Biochemist: The target is a phasin protein, or possibly one domain of it, and the binder is a 72-residue minibinder.

Target sequence: MNQTNDALEQMAKLVTANTKAMSALGAQAMVLGKFRDAALPHLTALQRAGIARAFRQGIEETMSLMDDVPLPAEYHSAMLELTNVILATLGPSRASPL

Starting binder: SMTIEELMQRIKDLSALANAKKQEWNDALDKMLKDGDFTQATFDEIDNIFDQFVAASFALHETLEKLKEAAS

Predicted structure:
């Protein structure tokens, strides 16, 4: 009877999807941490350009340190996606006081 | 001593919980970026949601291993 095998396969698919989600959210949590470290010392719209530069530099340094680490494709995609969203939010044309 | 049926139900419940926390995380992040609310309190909220997602995810993986053992 294949019902137990089908159930195991269905459950394994849920866990596989979760593994990919863990990789993607883990990468986004790392990116958010770098953004937080860069953002909290800066309070003015002029300083947001400095935040963007420090944040980009921190991401680039982290990526350089990770060149020798095998990471899933979901990690890299999620990391770059959130990084670019944050940089777009901070863009040089945005002047928003906090 | 959990049955196969109980383990399968627990996997489904934990998967749903993890997906809900993933959605909450995405929503909180999108709101922070949209509002520009870059405060320690907002970062802490997002971190707490992530921790709950991880806890559910680890429990999910553990429960699958128990299901494999019960089905072997």
């Amino acid at each position: 009877m294949n019902q137990t095998n089908d159930a195991l396969e269905q459950m394994a698919k849920l866990v596989t999807a979760n593994t990919k989600a863990m990789s993607a959210l883990g990468a986004q949590a790392m990116v958010l941490g770098k953004f937080r470290d860069a953002a909290l010392p800066h309070l003015t719209a002029l300083q947001r350009a400095g935040i963007a530069r420090a944040f980009r530099q921190g991401i680039e340094e982290t990526m350089s340190l990770m060149d020798d680490v095998p990471l899933p494709a979901e990690y890299h995609s999620a990391m770059l996606e959130l990084t670019n969203v944050i940089l777009a939010t901070l863009g040089p044309s945005r002047a928003s006081p906090l | 001593s959990m049955t196969i049926e109980e383990l399968m139900q627990r996997i489904k419940d934990l998967s749903a919980l993890a997906n809900a926390k993933k959605q909450e995380w995405n929503d909180a992040l999108d709101k922070m970026l949209k509002d520009g609310d870059f405060t320690q309190a907002t970062f802490d909220e997002i971190d707490n949601i992530f921790d709950q997602f991880v806890a559910a995810s680890f429990a999910l993986h553990e429960t699958l291993e128990k299901l494999k053992e019960a089905a072997s």

What is the site like?

Structural biologist: It is a long, mostly hydrophobic helical surface with a few polar side chains, and both binder helices lie against it. All structures are predicted, and every judgment about binding is computed from their interfaces rather than measured. Each candidate is compared with its parent, the best design so far.

Biochemist: What happens with Gln40 to Leu plus Leu60 to Met, both in helix 2?

Structural biologist: The candidate ranks worse. In the parent, Gln40 grazes target Arg36 and Leu40, while Leu60 rests against target Val15 and Asn18. The candidate cannot be placed reliably, so neither substitution can be singled out.

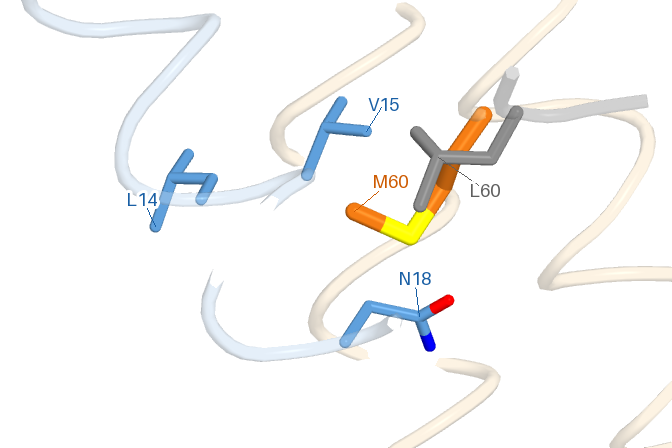
Leu60 to Met, with the old side chain gray, the new one orange, and target Leu14, Val15 and Asn18 blue. Each close-up shows one of several predicted models, with close polar atoms joined by dashes; a bond that most other predictions lack is treated as absent in the text.

Biochemist: And Phe53 to Lys with His61 to Phe, on the same helix?

Structural biologist: That pair is predicted to bind far worse, with no trustworthy pose. The parent's Phe53 covers target Ala21, Met22 and Leu25, and His61 touches target Val15 while hydrogen-bonding to Asn18 and Thr19. Putting a charge on a hydrophobic patch could be costly, as could removing those bonds.

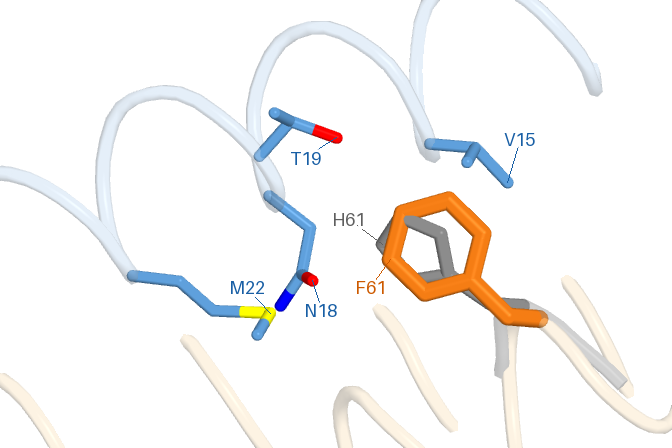
His61 to Phe, overlaid on the parent's pose, with target Val15, Asn18, Thr19 and Met22.

Biochemist: What about Phe50 to Tyr, also in helix 2?

Structural biologist: It ranks better and becomes the parent. Both rings lie against target Leu25, Gly26 and Ala29, where the small glycine and alanine plausibly leave room for an aromatic group. The hydroxyl has no evident partner, and binder His61 loses its hydrogen bond to target Thr19, so the contacts don't explain the gain.

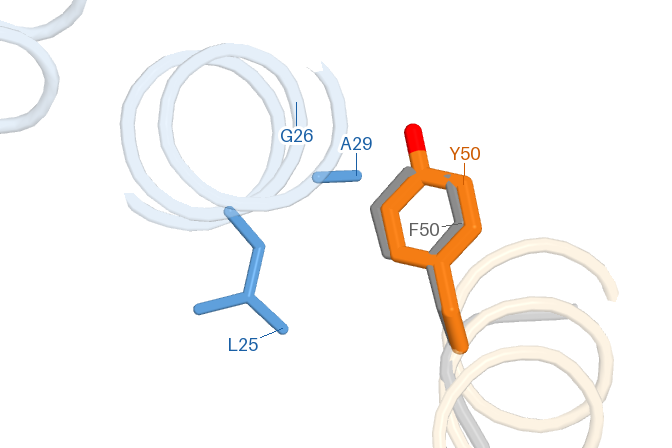
Phe50 to Tyr beside target Leu25, Gly26 and Ala29.

Biochemist: Farther along that helix, how does Leu64 to Phe fare?

Structural biologist: This substitution is expected to help, and it is carried forward. Phenylalanine meets the same target residues as leucine: Met11, Ala12 and Val15. Its larger surface may fill that hydrophobic patch more fully, although a hydrogen bond from binder Trp25 to target Gln28 disappears.

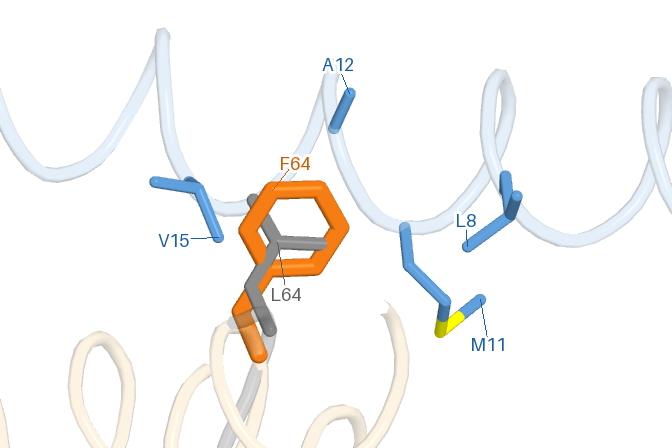
Leu64 to Phe among target Leu8, Met11, Ala12 and Val15.

Biochemist: What of Ile11 to Val in helix 1, together with Phe53 to Ala?

Structural biologist: The combination is computed to be unfavorable. Valine keeps isoleucine's contact with target Met11, but alanine reaches only target Met22, giving up Ala21 and Leu25. Elsewhere, binder Lys22 picks up target Ala21, binder Val54 replaces Phe58 against target Met22, and binder His61 regains its bond to target Thr19. Losing the ring seems the likelier cause, though the pairing leaves that open.

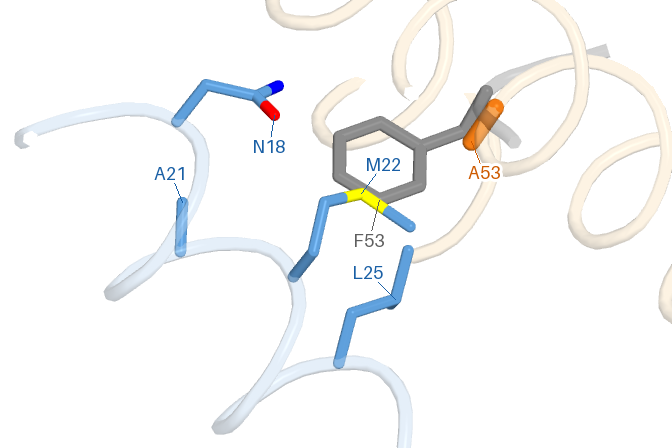
Phe53 to Ala with target Asn18, Ala21, Met22 and Leu25.

Biochemist: And Leu60 to Met by itself?

Structural biologist: It ranks about the same, so the parent stays. Leucine here contacts only target Asn18; methionine adds Leu14 and Val15, while binder Ser15 loses target Leu14. This casts suspicion on Gln40 to Leu in the earlier pair, although the parent has since changed.

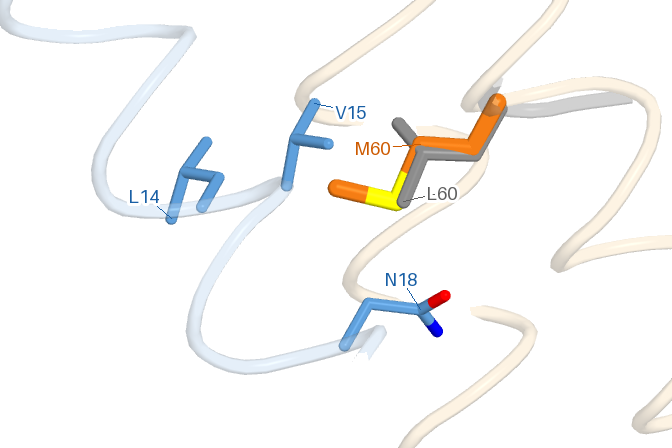
Leu60 to Met near target Leu14, Val15 and Asn18.

Biochemist: What does Glu45 to Lys do in helix 2?

Structural biologist: Predicted binding is essentially unchanged. Neither side chain makes lasting contact with the target, which probably explains why reversing the charge is tolerated.

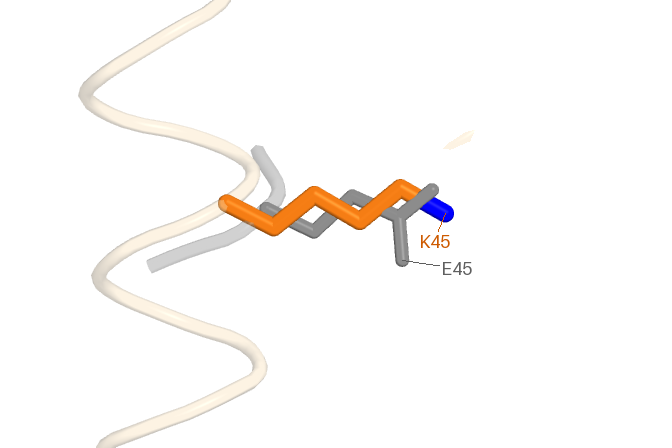
Glu45 to Lys, with no target residue close enough to draw.

Biochemist: How about Tyr50 to Trp?

Structural biologist: That is expected to hurt. Tryptophan sits against target Leu25, Gly26 and Ala29 just as tyrosine does, so the contacts offer no clear reason. The bulkier double ring may fit that surface less comfortably.

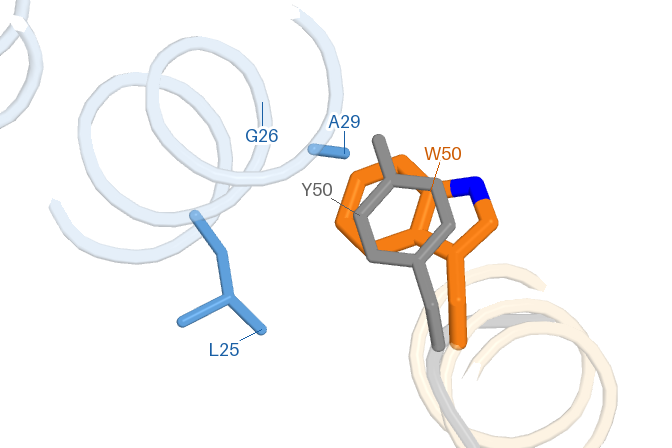
Tyr50 to Trp beside target Leu25, Gly26 and Ala29.

Biochemist: What comes of Leu29 to Pro in helix 1, with His61 to Ser?

Structural biologist: This candidate ranks far worse. The parent's Leu29 contacts target Leu32 and Leu82, whereas proline meets target Thr83 and Asn84 in a shifted pose. Serine only brushes target Val15 and lacks histidine's bond to Asn18. Binder Phe38 and Phe43 both leave target Phe35, and new contacts form elsewhere. Proline may distort the helix, but its effect cannot be separated from serine's.

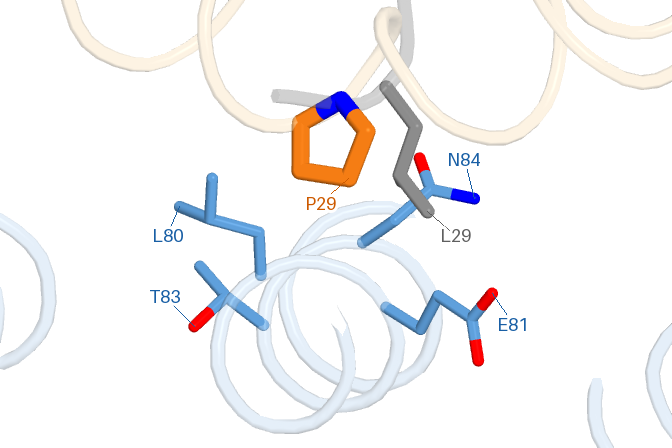
Leu29 to Pro, with the parent overlaid on the new pose, near target Leu80, Glu81, Thr83 and Asn84.

Biochemist: And Trp25 to Ser, one turn earlier in helix 1?

Structural biologist: It is computed to be strongly unfavorable. Tryptophan spans target Leu25, Gln28 and Ala29, while serine holds no consistent contact. The broad indole appears to supply packing that a short polar side chain cannot replace.

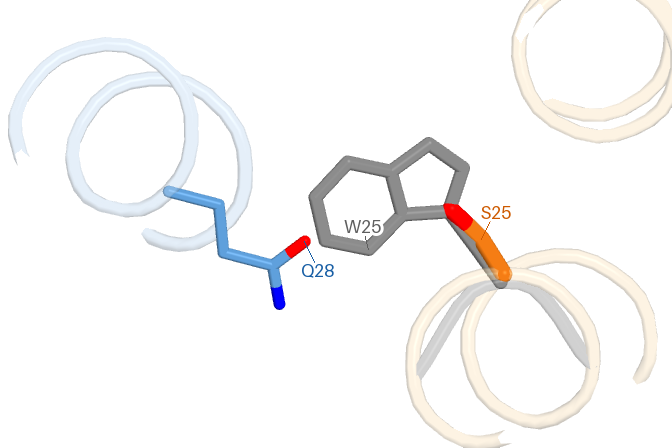
Trp25 to Ser, with the parent overlaid on the new pose, near target Gln28.

Biochemist: How does Phe53 to Tyr compare?

Structural biologist: Tyrosine is predicted to bind worse. It retains target Met22 and Leu25 and adds a hydrogen bond to the Met22 backbone, but loses Ala21. That bond may not repay the cost of stripping water from a hydroxyl and fitting it into a hydrophobic patch.

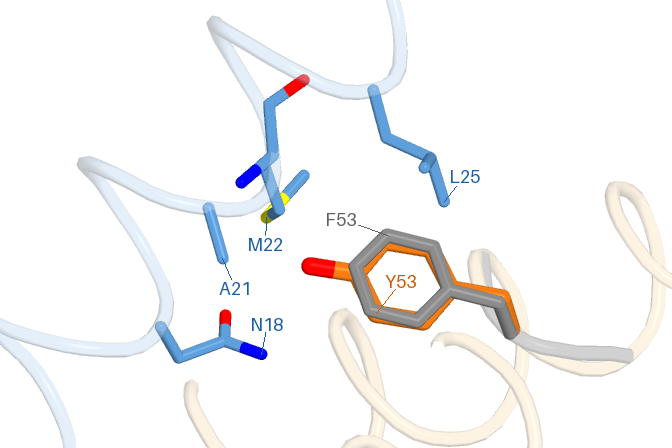
Phe53 to Tyr with target Asn18, Ala21, Met22 and Leu25.

Biochemist: Near the end of helix 2, what about Lys68 to Phe?

Structural biologist: The computed effect is neutral, and lysine stays. Phenylalanine turns a glancing contact with target Leu8 into proper packing. Binder Leu67 and Ala71 already cover that residue, perhaps leaving little to gain.

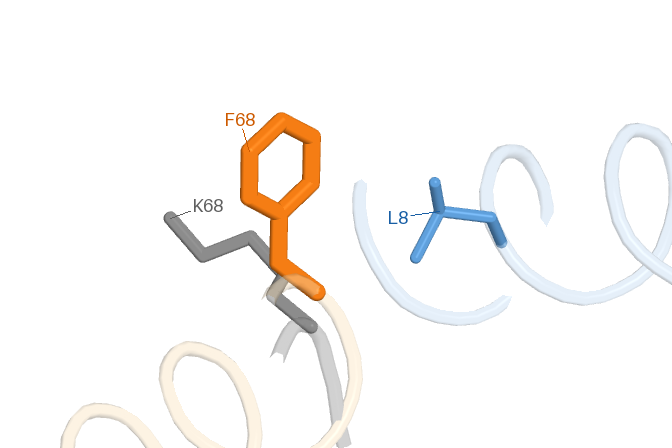
Lys68 to Phe beside target Leu8.

Biochemist: What happens with Leu60 to Tyr?

Structural biologist: It ranks far below the parent. Leucine rests against target Asn18, but the tyrosine candidate has no dependable pose. Since flexible methionine is tolerated, the rigid, larger ring may be hard to accommodate.

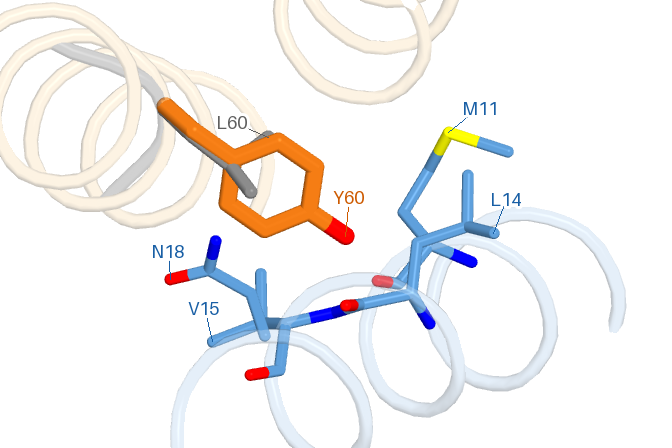
Leu60 to Tyr, overlaid on the parent's pose, with target Met11, Leu14, Val15 and Asn18.

Biochemist: And Tyr50 to Asp?

Structural biologist: That is expected to hurt badly, and the binder's placement becomes uncertain. Aspartate removes the ring covering target Leu25, Gly26 and Ala29, and its charge is presumably ill suited to that nonpolar surface.

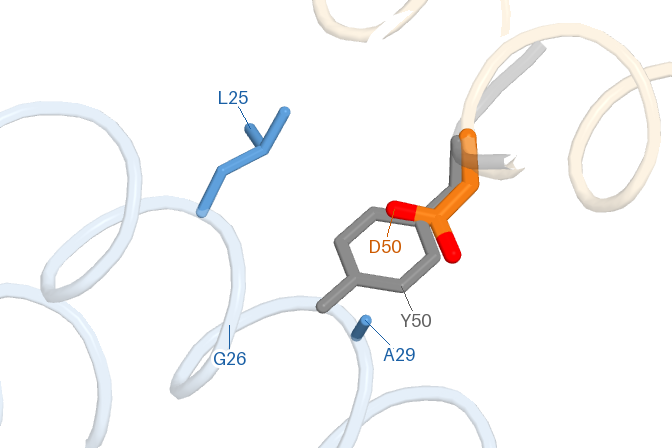
Tyr50 to Asp, overlaid on the parent's pose, with target Leu25, Gly26 and Ala29.

Biochemist: Early in helix 1, what about Met8 to Gly with Ile11 to Asn?

Structural biologist: Together they are predicted to bind much worse. Both original residues contact target Met11, and binder Met8 also reaches target Ala7; no reliable pose emerges for their replacements. Lost hydrophobic surface and a helix loosened by glycine are both plausible causes.

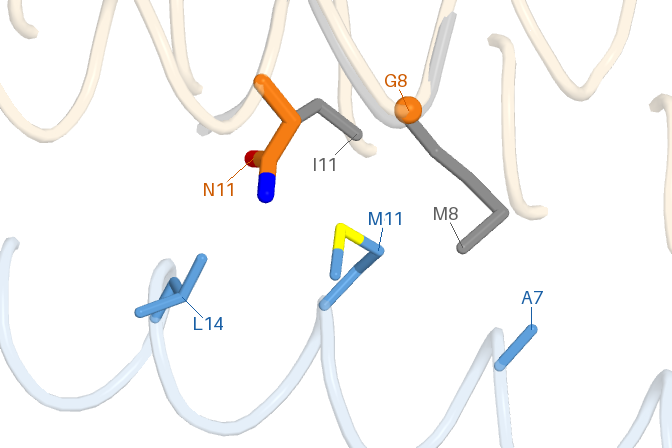
Met8 to Gly and Ile11 to Asn, overlaid on the parent's pose, with target Ala7, Met11 and Leu14.

Biochemist: What about Met8 to Val with Leu29 to Val?

Structural biologist: The pair is computed to be favorable, making this candidate the parent. Binder Val8 keeps target Met11 but drops Ala7, and binder Val29 only skims target Leu32 and Leu82, where leucine packs. Meanwhile, binder Trp25 gains target Leu32. Smaller side chains may let the tryptophan settle in, but neither substitution can take the credit alone.

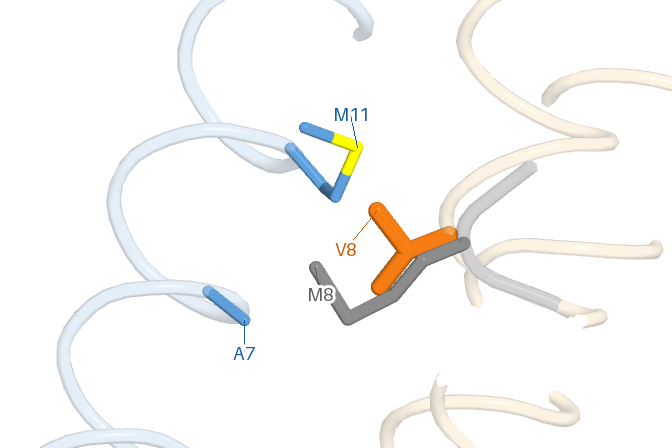
Met8 to Val near target Ala7 and Met11.

Biochemist: How does His61 to Arg fare?

Structural biologist: It ranks roughly level with the parent, so histidine remains. Arginine trades the contact with target Val15 and the hydrogen bond to Asn18 for packing against Met22. That bond thus seems replaceable, at least by a long side chain that finds another contact.

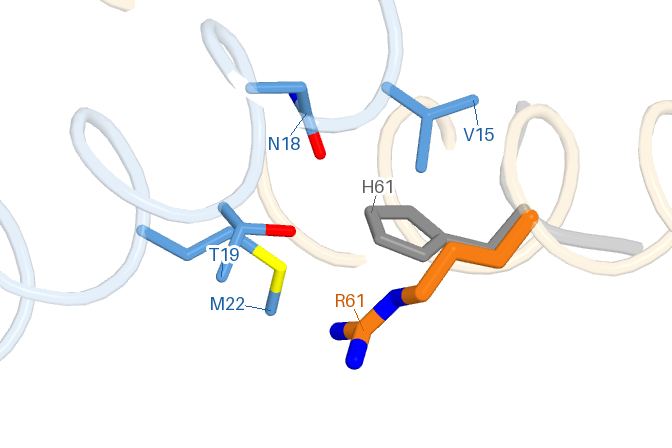
His61 to Arg with target Val15, Asn18, Thr19 and Met22.

Biochemist: And Ala18 to Asn in helix 1, combined with His61 to Leu?

Structural biologist: This candidate is predicted to bind far worse. Alanine hardly reaches target Asn18, whereas the new asparagine hydrogen-bonds to it. Leucine loses histidine's bond to that same residue and only grazes target Val15 and Met22. Binder Ile11 gains target Leu14, but binder Phe58 loses target Met22. Looser packing along helix 2 may outweigh the gains, though either substitution could be responsible.

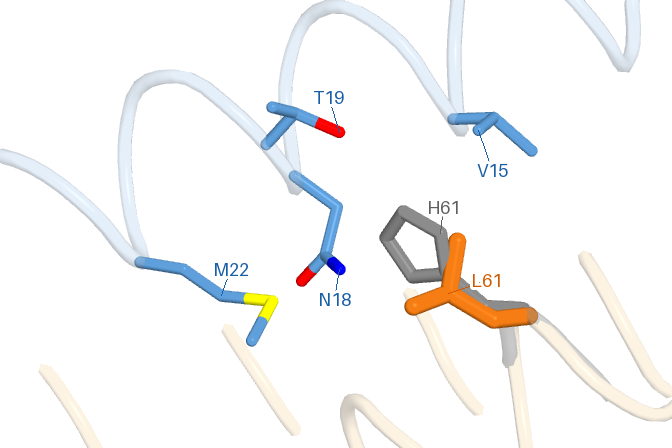
His61 to Leu with target Val15, Asn18, Thr19 and Met22.

Biochemist: What do Ile11 to Tyr and Phe53 to Tyr do together?

Structural biologist: They are expected to hurt greatly. The parent's Ile11 touches target Met11, and its Phe53 covers target Ala21, Met22 and Leu25; the candidate's pose is too uncertain to read. Phe53 to Tyr alone costs less in an earlier parent, suggesting that extra bulk at binder position 11 adds to the penalty.

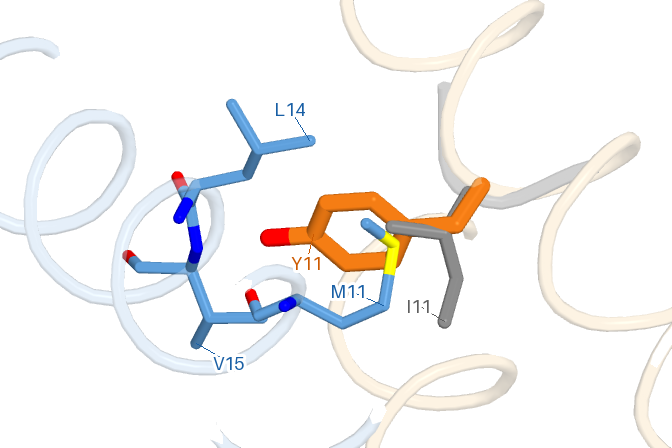
Ile11 to Tyr, overlaid on the parent's pose, with target Met11, Leu14 and Val15.

Biochemist: Which design ranks best overall?

Structural biologist: The one carrying Met8 to Val, Leu29 to Val, Phe50 to Tyr and Leu64 to Phe. It is predicted to bind far better than the start, with a confidently modelled interface.

Final binder: SMTIEELVQRIKDLSALANAKKQEWNDAVDKMLKDGDFTQATFDEIDNIYDQFVAASFALHETFEKLKEAAS

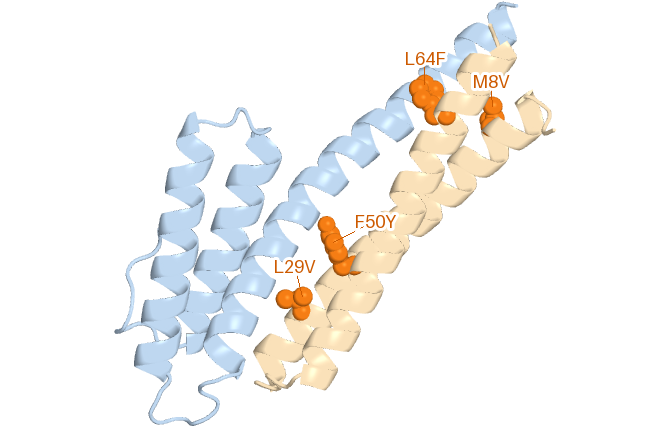
The whole final complex, with the target pale blue, the binder pale orange, and side chains that differ from the start as orange spheres.

Biochemist: So what does this target want from a binder?

Structural biologist: The predictions favor a long hydrophobic face built around aromatic rings. Binder Trp25, Tyr50 and Phe53 cover the target from Ala21 to Leu32, and binder Phe64 covers target Met11, Ala12 and Val15. Ring choice is specific: tyrosine outranks phenylalanine and tryptophan at position 50, while phenylalanine outranks tyrosine at 53.

Around these, the predictions favor aliphatic side chains at binder positions 8, 11, 29 and 60, and histidine or arginine at 61. Binder Phe38 and Phe43 also pack against target Phe35, binder Asp47 forms a salt bridge with target Arg36, and binder Ser57 hydrogen-bonds to target Asn18, though no candidate tests these positions.

They disfavor small or charged replacements for the central rings, tyrosine at 60 and, less certainly, proline or glycine within helix 1. An added contact or hydrogen bond does not by itself improve predicted binding, so preserving the central packing comes first.